# Side-chain swaps in a minibinder for cytochrome b562

Our target was cytochrome b562 from Marinomonas.

Target sequence: MLPFKALLAASAIAVSLSAPVYGHGHGDCHDTKLHNYMEDMKTDLKSLSFEIRSGNTENALTRIDSIRQNLTLSRSETPYLLKEKTLSAEELSQRMADYQKVIDDTSSVFNKLKVAVSENDQDSVKSLVKEVGKLRKIGHRTFQFEC

Starting minibinder: SVRRYRRRLERLRRRLERGDADPDDIVFEFQRVLAEIDEADEDASKVLEIIIDVYRYARKAFGEDSDAAFFLYLAIFAEFDDDDWDEFLDAVER

Predicted complex (target, then binder):
Amino acid sequence: MLPFKALLAASAIAVSLSAPVYGHGHGDCHDTKLHNYMEDMKTDLKSLSFEIRSGNTENALTRIDSIRQNLTLSRSETPYLLKEKTLSAEELSQRMADYQKVIDDTSSVFNKLKVAVSENDQDSVKSLVKEVGKLRKIGHRTFQFEC
Amino acid sequence: SVRRYRRRLERLRRRLERGDADPDDIVFEFQRVLAEIDEADEDASKVLEIIIDVYRYARKAFGEDSDAAFFLYLAIFAEFDDDDWDEFLDAVER
Repeated sequence: MLPFKALLAASAIAVSLSAPVYGHGHGDCHDTKLHNYMEDMKTDLKSLSFEIRSGNTENALTRIDSIRQNLTLSRSETPYLLKEKTLSAEELSQRMADYQKVIDDTSSVFNKLKVAVSENDQDSVKSLVKEVGKLRKIGHRTFQFEC
Repeated sequence: SVRRYRRRLERLRRRLERGDADPDDIVFEFQRVLAEIDEADEDASKVLEIIIDVYRYARKAFGEDSDAAFFLYLAIFAEFDDDDWDEFLDAVER
């Protein structure tokens, strides 16, 4: 059973229900705009994976555009980890700049991915998806986007 | 229980080791196993080690830039949370 919708099953299970970073869920990460944008991008990535494998270029491009829009929306949000720290205004500004650089690098990769998919450049698509995977790891280690 | 999924993943690894595996069959079965783990609400991290092995063997069998290796990478990317993804990448990227 590999229907498109089954691949979109959300894994937003709150294993973070006992996350110690912000206590016991009051004002927690799950209720932020950033969390919602990240969950929407996960759904789009699952769909994109199916569309790329199926050779369904038009739908793949639609998913890439949705991801790009969510990255733009994410750029102006503050990662939950940075809200939980006691930081000076200068330190927060530097950490936000670092966060926004990761978002901008990821957006740049998806801009290139859109071109590669539209041109059926499969070697670039593979290379660019691997770049996205590395940026996901960097973002997670630095800013803990997922709750 | 994840044991039945672990056995299916171990069978995929053995097929890859023997070199008697069609890449499309490997990708299809692998994607199906991951989807079934998700549908059953099983903890995919319990089979992360064998998933890493299957991916490594697929790269050796079909090539690092093969479509098959790429679609395994995509399936893992789509199905794992950030902690498991971090561990996966550490294991396969050096």

Nothing here was measured in a lab: every structure and every effect was a computer prediction.

## Round 1: F28P

We began with F28P, in the binder's second helix, and predicted affinity stayed about level. Phe28 had only grazed the target's Arg53, and proline made no lasting contact. The binder shifted on the target, but apparently this side chain had contributed little. The starting design remained the current lead.

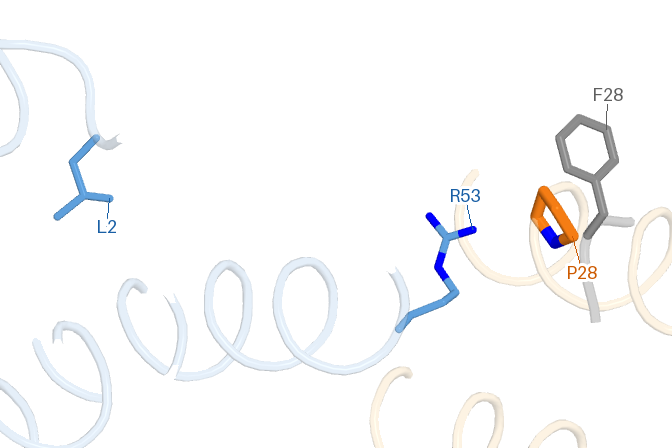
F28P is shown with the old side chain in gray, the new one in orange, and the target's Leu2 and Arg53 in blue. Each close-up shows one of several predicted models, with close polar atoms joined by dashes; the description keeps to bonds found in a majority of the models.

## Round 2: L74F+F77L

The pair L74F+F77L, in the binder's fourth helix, was computed to be favorable. Leu74 had rested against the target's Ser49, whereas Phe74 also reached Leu48 and Val129. Binder position 77 gave up its packing against the target's Leu45, Val132, Gly133 and Arg136, but kept its backbone hydrogen bond to Arg136.

Perhaps a ring suited the nonpolar surface near position 74 better, although neither swap was tested alone. Both were carried forward into the current lead.

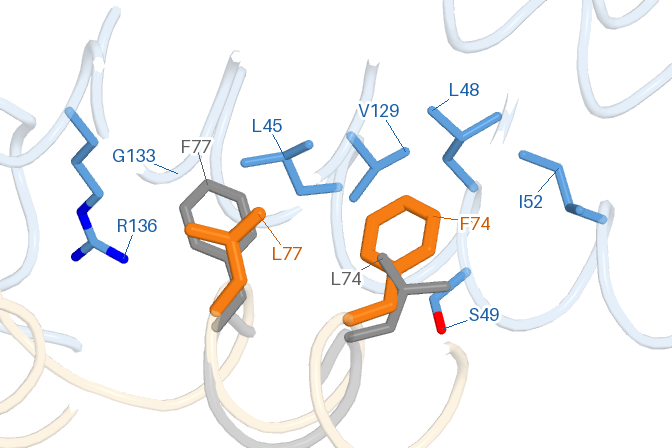
L74F+F77L is shown among target residues including Leu45, Leu48, Ser49, Val129 and Arg136.

## Round 3: Y73N

With Y73N, in the same helix, computed binding went down. Tyr73 had lain against the target's Val129 and Lys130 and hydrogen-bonded to the Lys130 backbone. Asparagine kept none of this, and the binder's Phe70 also lost touch with the target's Val125. A short amide probably could not cover the surface that the ring had, and Tyr73 stayed.

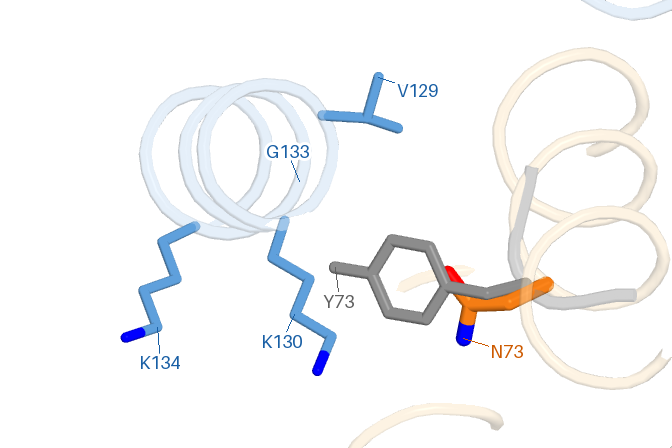
Y73N appears beside the target's Val129, Lys130, Gly133 and Lys134.

## Round 4: F74K+A75G

Next came F74K+A75G, and predicted affinity decreased sharply. The binder could no longer be placed reliably, so we had no new contacts to read. Lysine may have put a charge where the ring had met the target's Leu48 and Val129. The binder's Ala75 had scarcely reached the target's Ser49, but glycine could have loosened the fourth helix. Neither swap was kept.

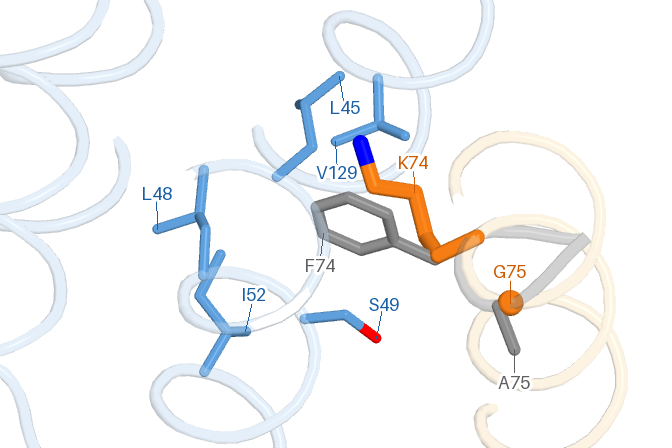
F74K+A75G is laid onto the earlier design's pose, near the target's Leu48, Ser49, Ile52 and Val129.

## Round 5: A35V+L77Q

A35V+L77Q made little difference in the prediction. In the binder's second helix, Val35 found the target's Leu7 and Phe50, where alanine had made no regular contact. Gln77 kept the backbone bond to the target's Arg136 and added hydrogen bonds to the backbones of Val129 and Gly133. Meanwhile, the binder's Tyr73 lost its bond to the target's Lys130. The new contacts brought no net gain, and the current lead stood.

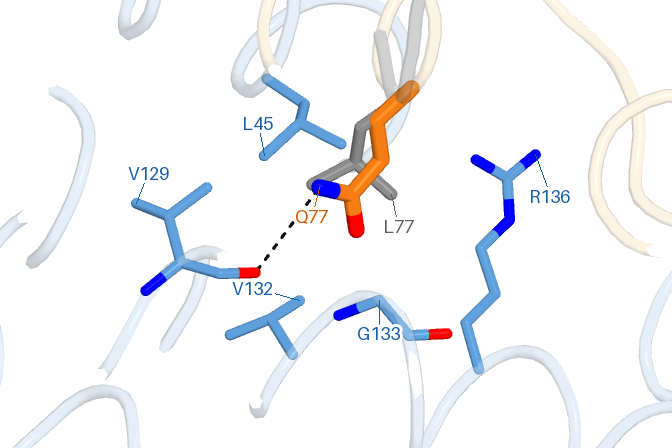
L77Q is drawn with the target's Leu45, Val129, Val132, Gly133 and Arg136.

## Round 6: F74V+E79Q

F74V+E79Q came out behind in the prediction and was dropped. Val74 still met the target's Ser49 but fell short of Leu48 and Val129. Farther along the fourth helix, Gln79 only brushed the target's Lys46, with which glutamate had formed a salt bridge. Either loss could have mattered, and new packing of the binder's Leu77 against the target's Leu45 did not compensate.

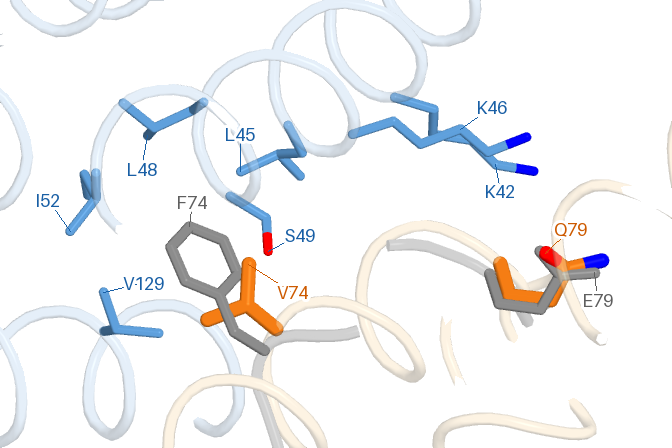
F74V+E79Q is shown with target residues including Lys46, Leu48, Ser49 and Val129.

## Round 7: W85F

In the binder's fifth helix, W85F left computed binding essentially unchanged. Phenylalanine sat against the target's Gly133 and Arg136 as tryptophan had, but lacked the ring NH to bond with the Gly133 backbone. That bond may have been dispensable, or offset by changes such as a new salt bridge from the binder's Glu93 to the target's Lys137. Trp85 was retained.

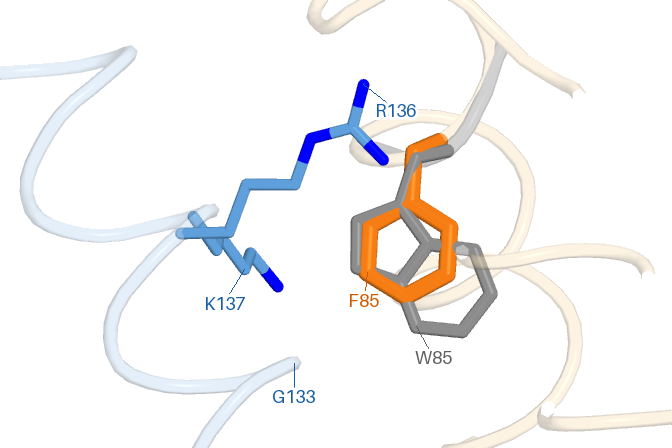
W85F appears next to the target's Gly133, Arg136 and Lys137.

## Round 8: D81P

The loop swap D81P was computed to be roughly neutral and was not adopted. Both side chains merely skimmed the target around Lys42 and Arg136. Elsewhere, the binder's Asp86 lost its salt bridges to the target's Lys137 and Arg141 and gained a hydrogen bond to His140, which suggested that this polar region could rearrange at little cost.

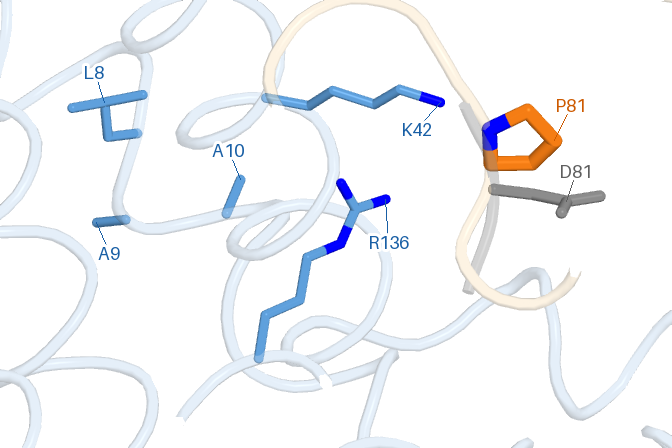
D81P is drawn with the target's Leu8, Ala9, Ala10, Lys42 and Arg136.

## Round 9: E39R

Predicted affinity hardly moved with E39R, in the binder's second helix. Neither glutamate nor arginine engaged the target consistently, which probably explained why even a charge reversal was tolerated. The current lead kept Glu39.

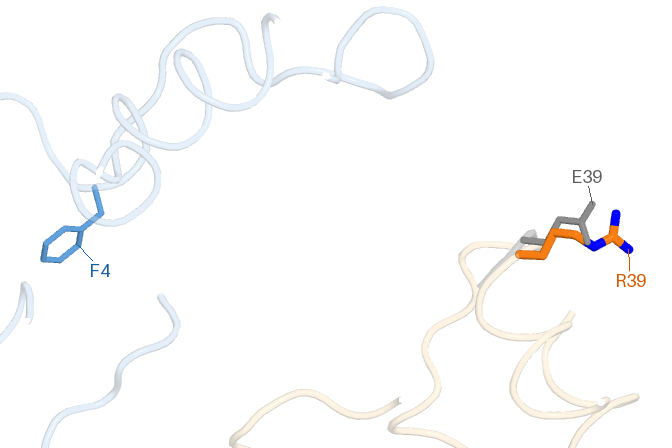
E39R is shown with the target's Phe4.

## Round 10: F28Y+E93K

F28Y+E93K came out about even in the prediction. Tyr28 grazed the target's Arg53 much as phenylalanine had, while in the fifth helix Lys93 lost glutamate's faint contact with the target's Lys134. Both positions seemed peripheral, and neither swap went forward.

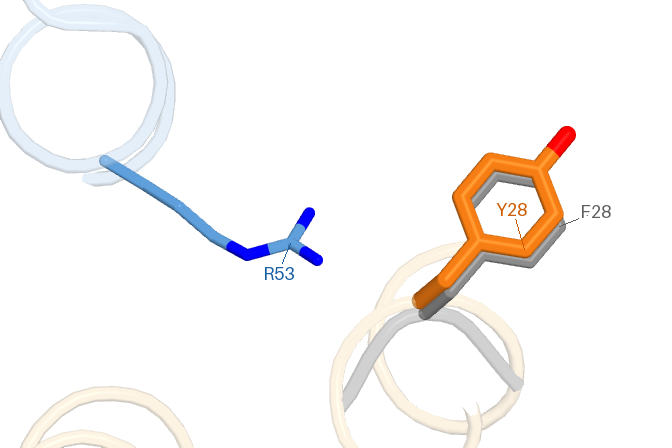
F28Y appears beside the target's Arg53.

## Round 11: F70Y+D81V

F70Y+D81V was computed to be unfavorable and was set aside. In the fourth helix, Tyr70 preserved the packing against the target's Val125, Lys126 and Val129, while Val81 remained marginal. The binder's Tyr73 lost its hydrogen bond, and Asp86 its salt bridges, but we had seen each of those losses in a neutral round. The contacts therefore offered no clear explanation. Burying the added hydroxyl may have carried a cost, though the paired swap left that open.

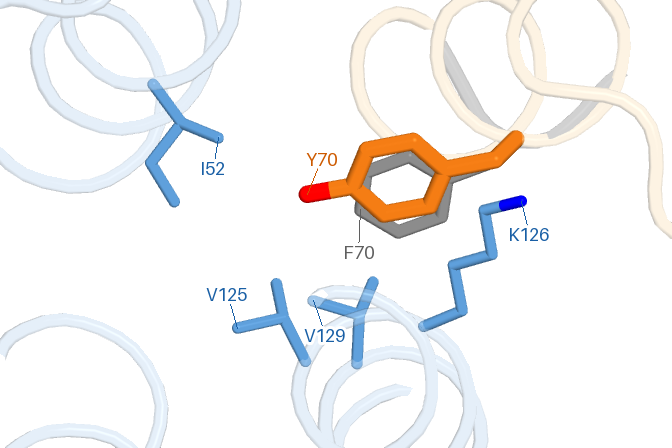
F70Y is shown among the target's Ile52, Val125, Lys126 and Val129.

## Round 12: F74G+F80W

Computed binding went down steeply with F74G+F80W, and the pair was discarded. Without a side chain, Gly74 lost the target's Leu48 and Val129 and hardly reached Ser49. In the loop, Trp80 kept the backbone bond to the target's Arg136. The whole binder shifted, and its Val27 came away from the target's Arg53. The missing ring at 74 seemed the likelier cause, although tryptophan's bulk could have contributed.

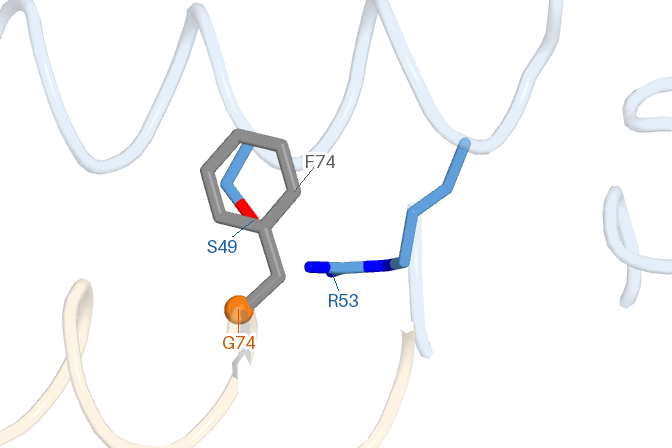
F74G is shown near the target's Ser49 and Arg53, with the old binder laid onto the new pose.

## Round 13: F74H+D82A

F74H+D82A came out far behind in the prediction. The binder moved, and His74 held none of phenylalanine's contacts, perhaps because its smaller, more polar ring suited that nonpolar surface poorly. In the fifth helix, Ala82 lost aspartate's salt bridge to the target's Arg136 and its contacts with Ala12 and His140. With both sites disturbed, we could not divide the blame. The current lead was unchanged.

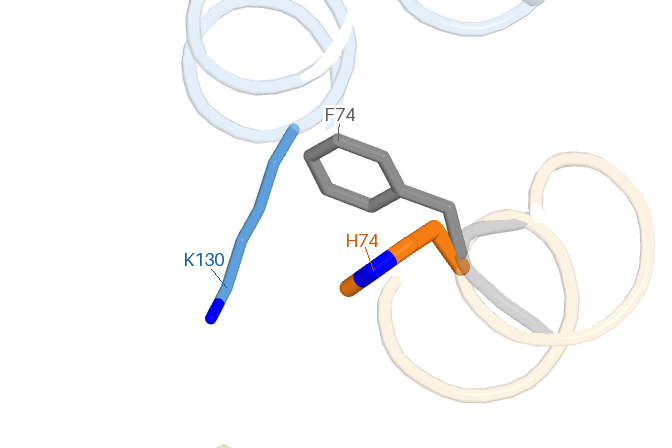
F74H is drawn with the target's Lys130, with the old binder laid onto the new pose.

## Round 14: E79Y

With the single swap E79Y, predicted affinity increased. Glu79 had formed a salt bridge with the target's Lys46, and tyrosine lay against that same residue instead. Remember that lysine offers a long hydrocarbon stem as well as a charge. Covering it may have been worth more than an ion pair competing with water, and the earlier glutamine had supplied neither. Tyr79 joined the current lead.

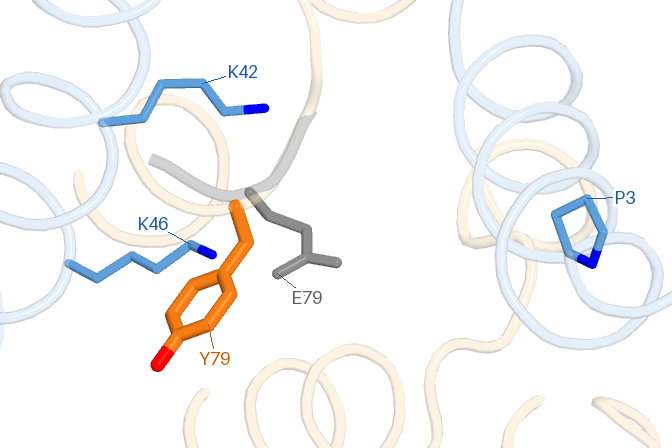
E79Y appears with the target's Pro3, Lys42 and Lys46.

## Round 15: F28A+E42A

F28A+E42A left computed binding about where it was. Ala28 touched the target's Arg53 only lightly, like the ring before it, and binder loop position 42 had no stable contact either way. Neither side chain appeared to matter much, and the swaps were not kept.

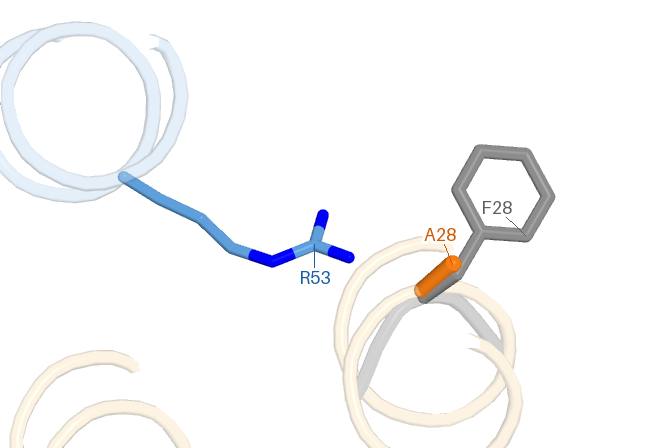
F28A is shown beside the target's Arg53.

## L74F+F77L+E79Y: what this target wanted

The best design overall carried L74F+F77L+E79Y. It came out far ahead of the start in the prediction, with a confidently modelled interface.

Final sequence: SVRRYRRRLERLRRRLERGDADPDDIVFEFQRVLAEIDEADEDASKVLEIIIDVYRYARKAFGEDSDAAFFLYFAILAYFDDDDWDEFLDAVER

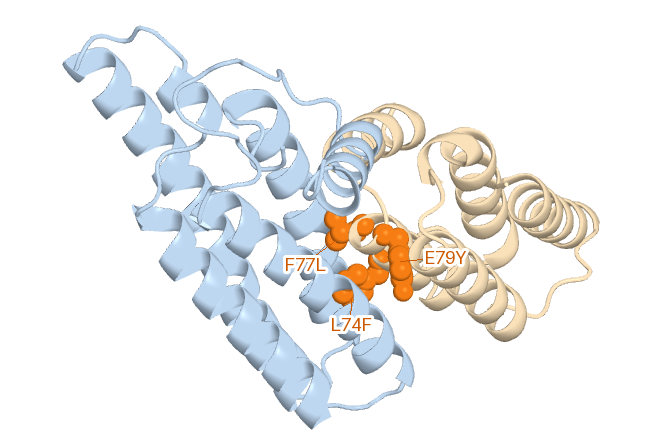
The whole final complex shows the target in pale blue, the binder in pale orange, and the side chains that differ from the start as orange spheres.

So what did the predictions favor? Above all, they favored aromatic side chains along the binder's fourth helix. Phe74 lay against the target's Leu48, Ser49, Ile52 and Val129, with the binder's Phe70, Phe71 and Tyr73 covering the neighboring surface. Single swaps supported tyrosine at 73 and at 79, where it met the target's Lys46.

Around that core, acidic binder residues faced basic target residues: Asp38 with Lys46, Asp67 with Lys126, Asp82 with Arg136, and Asp86 and Asp90 with Lys137 and Arg141. None was tested alone. Binder positions 77 and 80 held the target's Arg136 through backbone bonds that survived side-chain changes, and position 85 accepted either tryptophan or phenylalanine.

The predictions argued against shortening the binder's Tyr73 to asparagine, and against small, polar or charged residues at 74, although every swap there came with a partner. They also gave reason for caution with F70Y+D81V, and offered no reward for the changes tried at peripheral binder positions 28, 39, 42 and 93.